Researcher: The target is a bacterial Fe(2+)-trafficking protein: MSFTCKRCGQNEGQFEKTPYPGPYGSTILENTCQSCWNEWFDASLIMLNEYRMNLLDPRHAELYDRQMLAFLGLSESEEDDPNLILKPPENPPH

The starting antibody Fv, numbered sequentially along each chain, is: VH: QVQLVQSGAEVKKPGASVKVSCKASGYTFTDADINWMRQAPGQGLEWMGWIDPDDGETTYADKFQGRVTFTLDTSISTAYMELSRLRSDDTAVYYCARDSGKWLADIQVPFIWGQGTLVTVSS VL: DVVMTQSPLSLPVTLGQPASISCRSSQSLENDFYPKLLHWYLQKPGQSPQLLIYLAFVHGSGVPDRFSGSGSGTDFTLKISRVEAEDVGVYYCMQDVTEPYTFGQGTKLEIK

Here is the predicted structure of the unmutated complex.
């Protein structure tokens, strides 16, 4: 099976094991190159600070996962609101 | 809310053993590793190792290998640290801490710490 | 073992003034997935350590904006923009790139 990154379209840089274990681990392994994962990781650190997210809170962890999937082009929903991904929320999740 | 409650202070003689308990609440006990640290009076923090409550796998820092044992009682969500052949320089506050584990499993962040247990070793 | 070296070890500061704490590691604090496996803890007098900053940059829960973290590779910095009385305690950096996980020696912040 050939690899194609869903975000950037590159055929190189596939991980050998998932960088994000859990329910989305195989999806990321199959569809995300190292370069795009690194871009998400850097953006996610900014997001965690701007929204004051606490990943020990399950609601914040769910929001993190939704933003990650949208950023990486792995969201199955309609066209996502790109303004939601990297902007402070009006009321951050608890 | 996540909480780790440790057993009370202990006074021991050199050569004895001590067993410190760490009772977890506010999360599924098997979802995160339990780390153990210690801090001698007026000194810094020292990592002793971890135990995975899901399968019982342990890692011990080399300094404590052969003297420390981590165990579990999952029916009461409790981890234990036993340190044997105590010396006076084992006098310290001992901490358990939960790591973030579950979907950040390759990173031990952030720790939630127990309140600490003072173990005094004196003749 | 990765040696974590903090400076200064003692930090007397006037209320309302900035403070800066350095942490240097004996090797780069990255792995294949994460580039900044450096964390900061505050131990207030008589308390257990509490998380301030993780992944060199990210605030822990409830941590005020006056705390910020920066750095990469082997050199990391914790800054307090305006020190308050509640900031008194010992600050530790910690790495979890490789076992054994190691802490810096601690920086004792006091109000002078």

How does it sit?

Modeller: Every structure and binding outcome here is computed rather than measured. In CDR-L1, light-chain Phe33 lies against a target loop, while Tyr34 and Pro35 meet target Phe41. CDR-L2 follows the target helix from Phe41 to Asn49, and the light-chain framework holds target Arg52. Heavy-chain CDR-H3 reaches target Leu55, Leu56 and Ala61. Each mutant is compared with the reference, the best design so far.

Researcher: Light-chain Val58 rests against target Leu45 and Leu48. Would V58M be worth keeping?

Modeller: No, predicted binding declines, and no reliable pose emerges. Methionine may be too long for the space beside this helix.

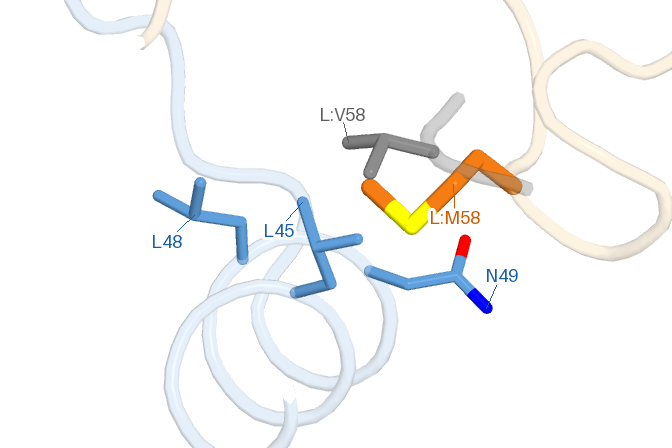
Light-chain V58M, with the old side chain gray, the new one orange, and target Leu45, Leu48 and Asn49 blue. Dashes in these pictures mark polar contacts in a single prediction; some don't hold up in repeat predictions, and the text doesn't count them.

Researcher: Light-chain Phe33 touches target Phe15, Lys17, Thr18 and Pro19. Is F33E an upgrade?

Modeller: No, it is a large predicted downgrade, leaving the binder's placement uncertain. Even with a lysine nearby, glutamate probably cannot replace the ring's broad nonpolar contact.

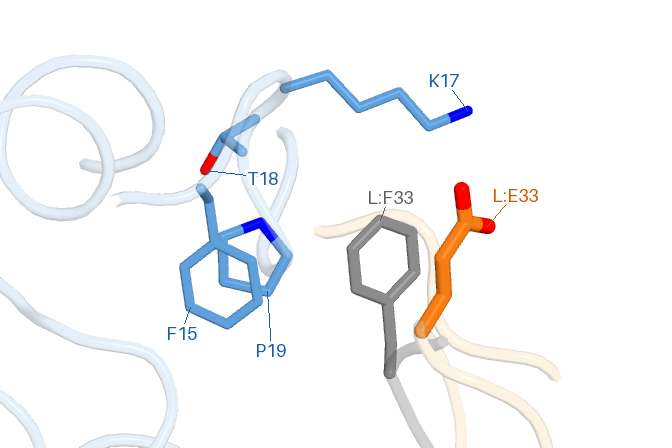
Light-chain F33E with target Phe15, Lys17, Thr18 and Pro19.

Researcher: Light-chain Tyr34 leans on target Phe41. Does Y34S outperform the reference?

Modeller: Yes, it is predicted to, and it becomes the reference. Serine still touches Phe41. Light-chain Phe33 gains a backbone hydrogen bond to target Trp37, and heavy-chain Ala105 meets target Pro21, though light-chain Phe57 loses target Ile46. A smaller residue may let the loop settle more comfortably.

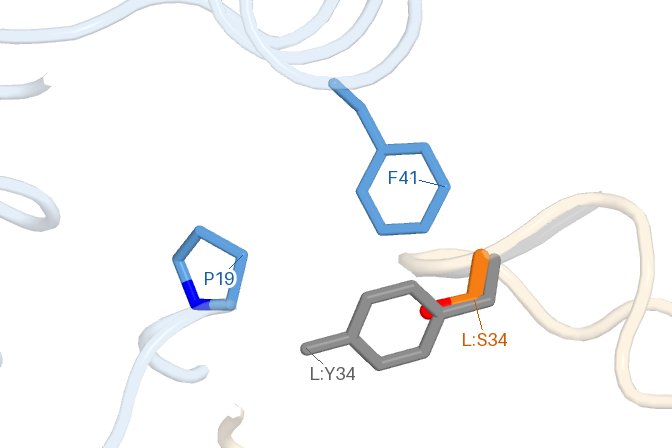
Light-chain Y34S with target Pro19 and Phe41.

Researcher: Heavy-chain Arg98 only grazes target Leu56. Is binding tighter, looser or the same with R98F?

Modeller: About the same in the prediction, so arginine stays. Phenylalanine finds no lasting target contact, suggesting this position contributes little directly.

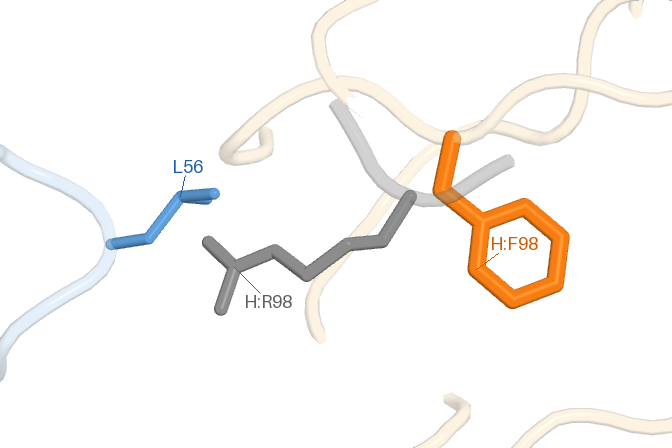
Heavy-chain R98F with target Leu56.

Researcher: Heavy-chain Phe111 presses against target Leu56. Might F111R bind more poorly?

Modeller: Yes, far poorer binding is expected, with no dependable pose. Putting a charge against this leucine probably spoils a hydrophobic contact.

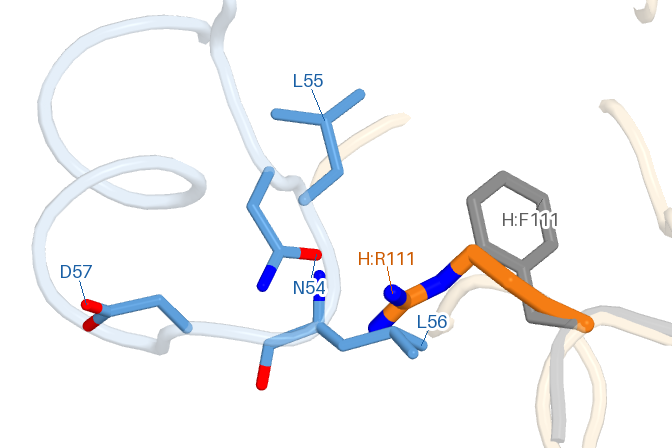
Heavy-chain F111R with target Asn54, Leu55, Leu56 and Asp57.

Researcher: Light-chain Leu55 sits against target Phe41 and Leu45. Would L55H be worth adopting?

Modeller: No, predicted binding falls sharply, and the complex is poorly defined. Histidine's polar, rigid ring seems ill suited to this greasy helix face.

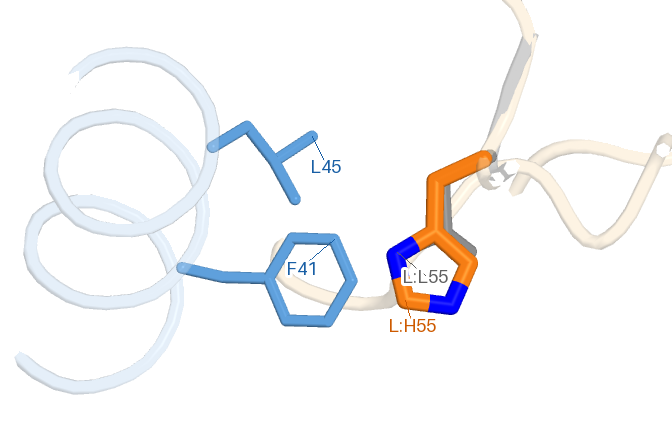
Light-chain L55H with target Phe41 and Leu45.

Researcher: In the reference, heavy-chain Trp103 brushes target Tyr20, Tyr64 and Asp65. Is W103L a step up?

Modeller: No, it is a predicted sideways move and is not kept. Leucine contacts target Leu55 and Ala61, perhaps trading one modest set of contacts for another.

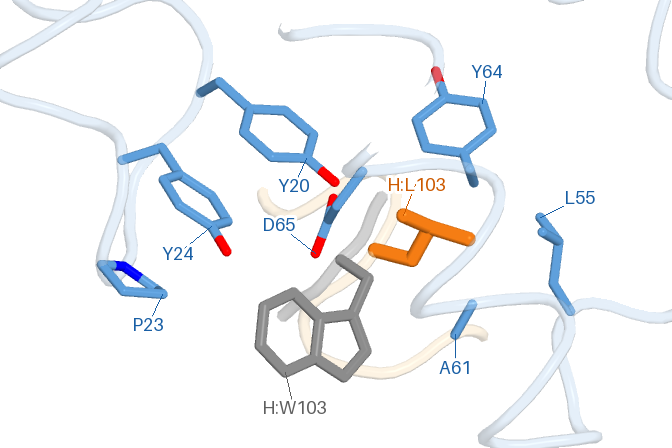
Heavy-chain W103L with target Tyr20, Leu55, Ala61, Tyr64 and Asp65.

Researcher: Light-chain Asp32 lightly touches target Phe15, Gln34 and Asn38. Does D32F beat the reference?

Modeller: No, it is predicted to underperform badly, with no trustworthy pose. Those faint contacts do not explain the loss. Aspartate may support the loop's shape, or the ring may not fit.

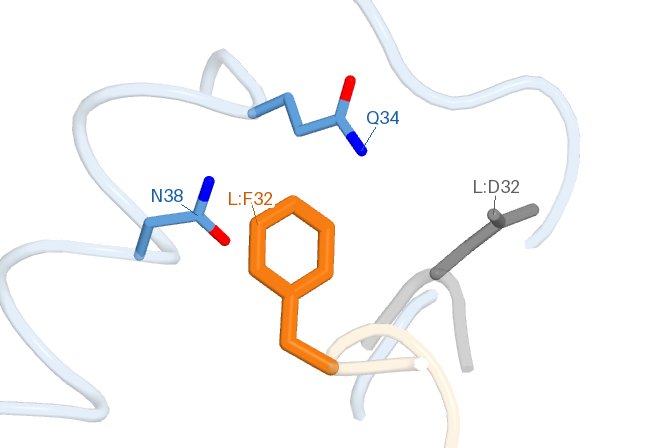
Light-chain D32F with target Gln34 and Asn38.

Researcher: Light-chain Phe57 contacts target Leu45, and its backbone hydrogen-bonds to target Asn49. What is the verdict on F57V?

Modeller: Tighter, as modelled, so it joins Y34S in the reference. Valine keeps both interactions, while heavy-chain Ala105 loses target Pro21. The ring appears dispensable, but the contacts do not account for the gain.

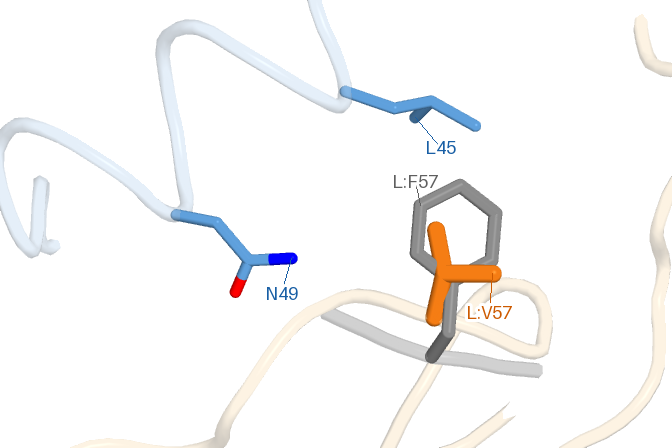
Light-chain F57V with target Leu45 and Asn49.

Researcher: Light-chain Val58 still meets target Leu45 and Leu48. Might V58I weaken binding?

Modeller: Yes, much weaker binding is expected, and the binder has no clear placement. Isoleucine adds just one carbon. Since methionine also fares worse, the site probably has little room beyond valine.

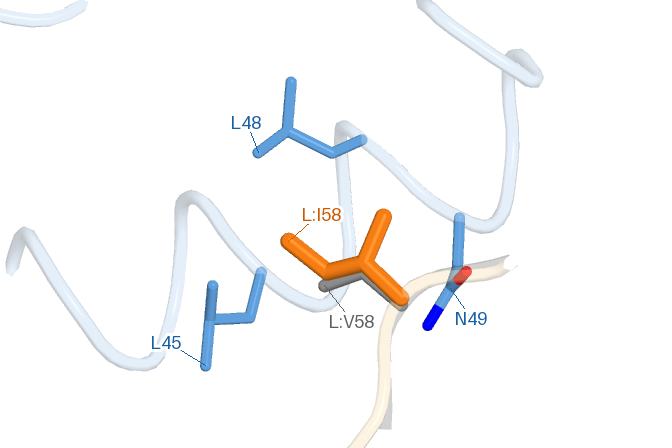
Light-chain V58I with target Leu45, Leu48 and Asn49.

Researcher: Back at light-chain Leu55, against target Phe41 and Leu45, would L55K be worth keeping?

Modeller: No, computed binding drops steeply, without a reliable pose. As with histidine, the likely problem is a polar group on a nonpolar patch, here with a charge to bury.

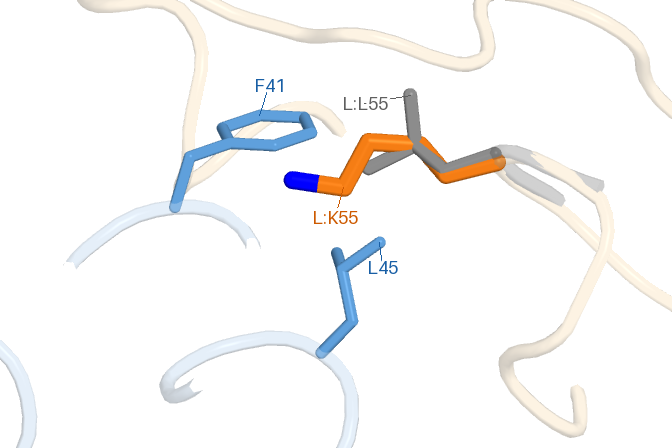
Light-chain L55K with target Phe41 and Leu45.

Researcher: Heavy-chain Leu104 rests on target Leu55. Is L104F an upgrade?

Modeller: No, predicted binding is level, so leucine stays. The ring touches target Leu55, His60, Ala61 and Tyr64. Heavy-chain Val2, Ser100 and Trp103 also pick up target Leu56, Leu55 and Pro58, respectively. Extra contacts need not mean a better fit.

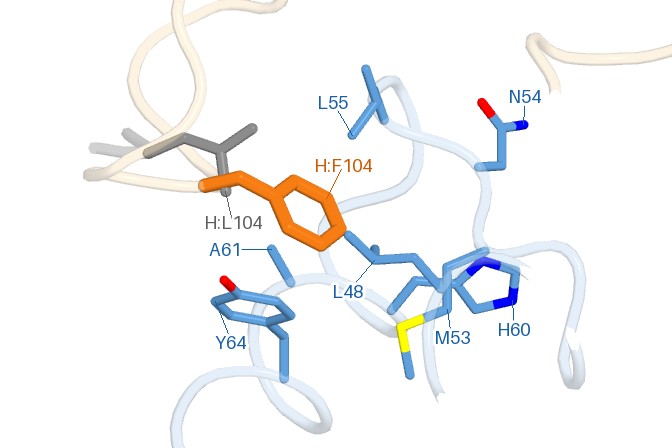
Heavy-chain L104F with target Leu55, His60, Ala61 and Tyr64.

Researcher: With light-chain F57V in place, heavy-chain Trp103 lies against target Leu55. Does W103L outperform this reference?

Modeller: No, they are predicted to perform alike, and tryptophan stays. Leucine keeps that contact, so either hydrophobic side chain seems adequate.

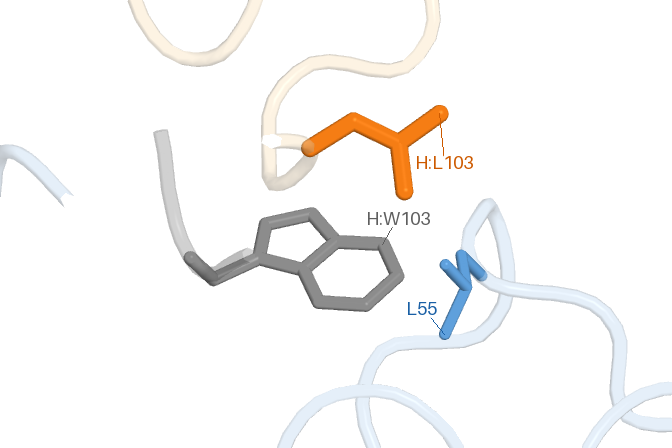
Heavy-chain W103L with target Leu55.

Researcher: Heavy-chain Gln108 makes no consistent target contact. Is Q108F tighter, looser or the same?

Modeller: Much the same by prediction, so it is not carried forward. Phenylalanine reaches target Leu55, and heavy-chain Trp103 and Ile107 gain target Tyr20. Why these additions bring no benefit is unclear.

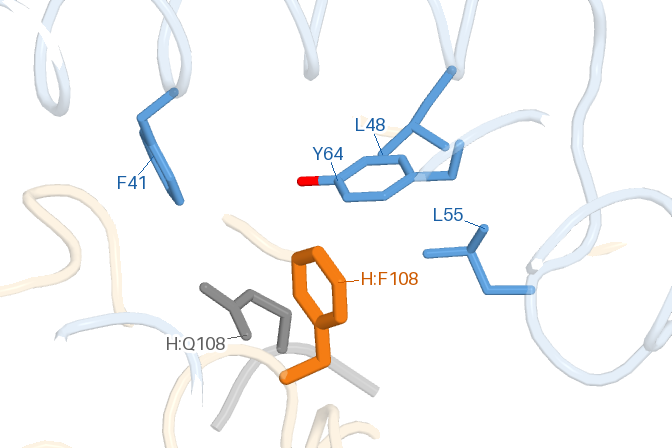
Heavy-chain Q108F with target Phe41, Leu48, Leu55 and Tyr64.

Researcher: Light-chain Pro35 touches target Phe41. Might P35Y bind more poorly?

Modeller: No, it is expected to bind far better and becomes the reference. Tyrosine keeps the Phe41 contact and hydrogen-bonds to target Trp37 and the backbone of target Pro19. The pose shifts: heavy-chain Trp103 and Leu104 gain target Tyr20, and Leu104 also meets target Phe41. Light-chain Phe33 loses its bond to target Trp37, while light-chain Ser34 and Leu55 lose target Phe41 and Leu45, respectively. A ring tipped with a hydroxyl probably helps by bridging the target's loop and helix.

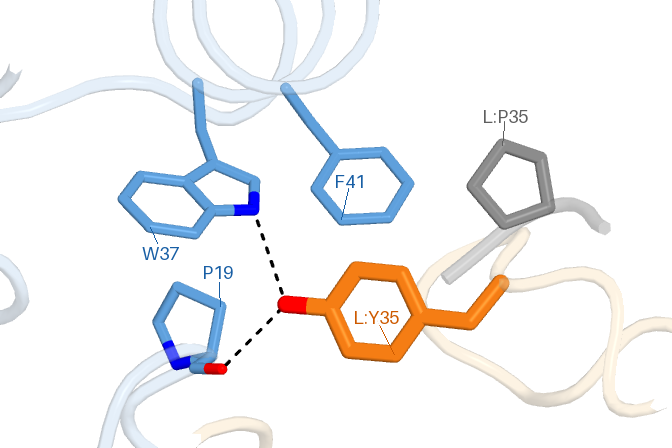
Light-chain P35Y with target Pro19, Trp37 and Phe41.

Researcher: Heavy-chain Ile112 sits against target Leu56. Would I112V be worth adopting?

Modeller: Not especially; predicted binding hardly changes, so isoleucine stays. Valine only skims Leu56, but heavy-chain Val2 now contacts that residue, possibly compensating.

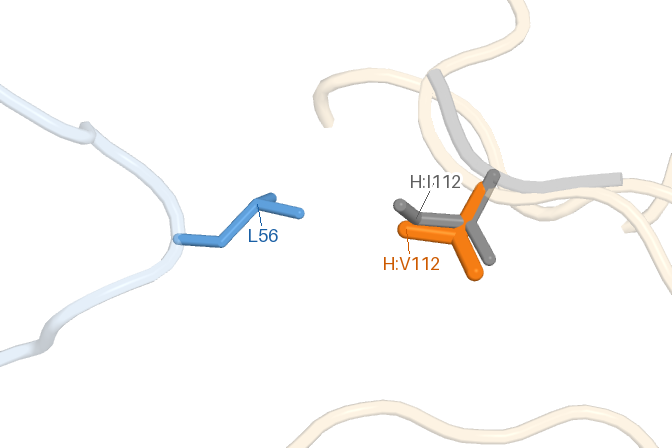
Heavy-chain I112V with target Leu56.

Researcher: Which design is best overall?

Modeller: The light-chain Y34S/P35Y/F57V mutant, which has a confidently modelled interface and far better predicted binding than the start: VH: QVQLVQSGAEVKKPGASVKVSCKASGYTFTDADINWMRQAPGQGLEWMGWIDPDDGETTYADKFQGRVTFTLDTSISTAYMELSRLRSDDTAVYYCARDSGKWLADIQVPFIWGQGTLVTVSS VL: DVVMTQSPLSLPVTLGQPASISCRSSQSLENDFSYKLLHWYLQKPGQSPQLLIYLAVVHGSGVPDRFSGSGSGTDFTLKISRVEAEDVGVYYCMQDVTEPYTFGQGTKLEIK

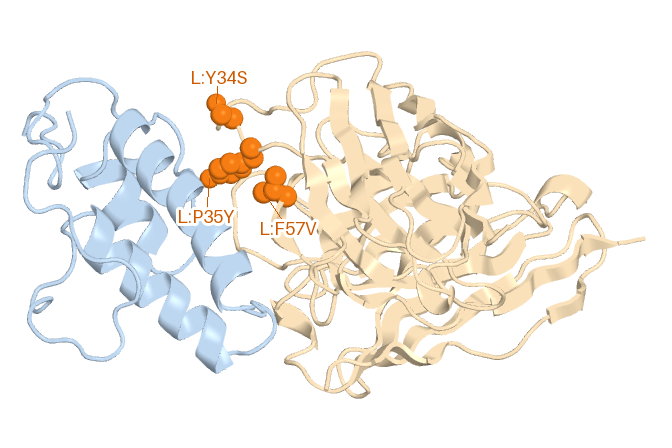
The final complex, with the target pale blue, the binder pale orange and the side chains of light-chain Y34S/P35Y/F57V as orange spheres.

Researcher: What does this target want from a binder?

Modeller: The predictions favor aromatics at light-chain 33 and 35: phenylalanine against the target loop from Phe15 to Pro19, and tyrosine linking target Pro19, Trp37 and Phe41, with a small serine between the two. Along the target helix bearing Phe41, Leu45 and Leu48, they favor aliphatic light-chain Leu55, Val57 and Val58. Target Leu56 suits a nonpolar partner, heavy-chain Phe111.

Polar contacts complete the modelled interface, though no mutation tests them. Light-chain His59 hydrogen-bonds to target Asn49, while light-chain Asp65 and heavy-chain Asp106 form salt bridges with target Arg52 and Lys17, respectively.

Hydrophobic substitutions at heavy-chain 98, 103, 104, 108 and 112 make little predicted difference. The predictions disfavor polar or charged replacements at light-chain 33 and 55 or heavy-chain 111, a bulky ring at light-chain 32, and side chains larger than valine at light-chain 58.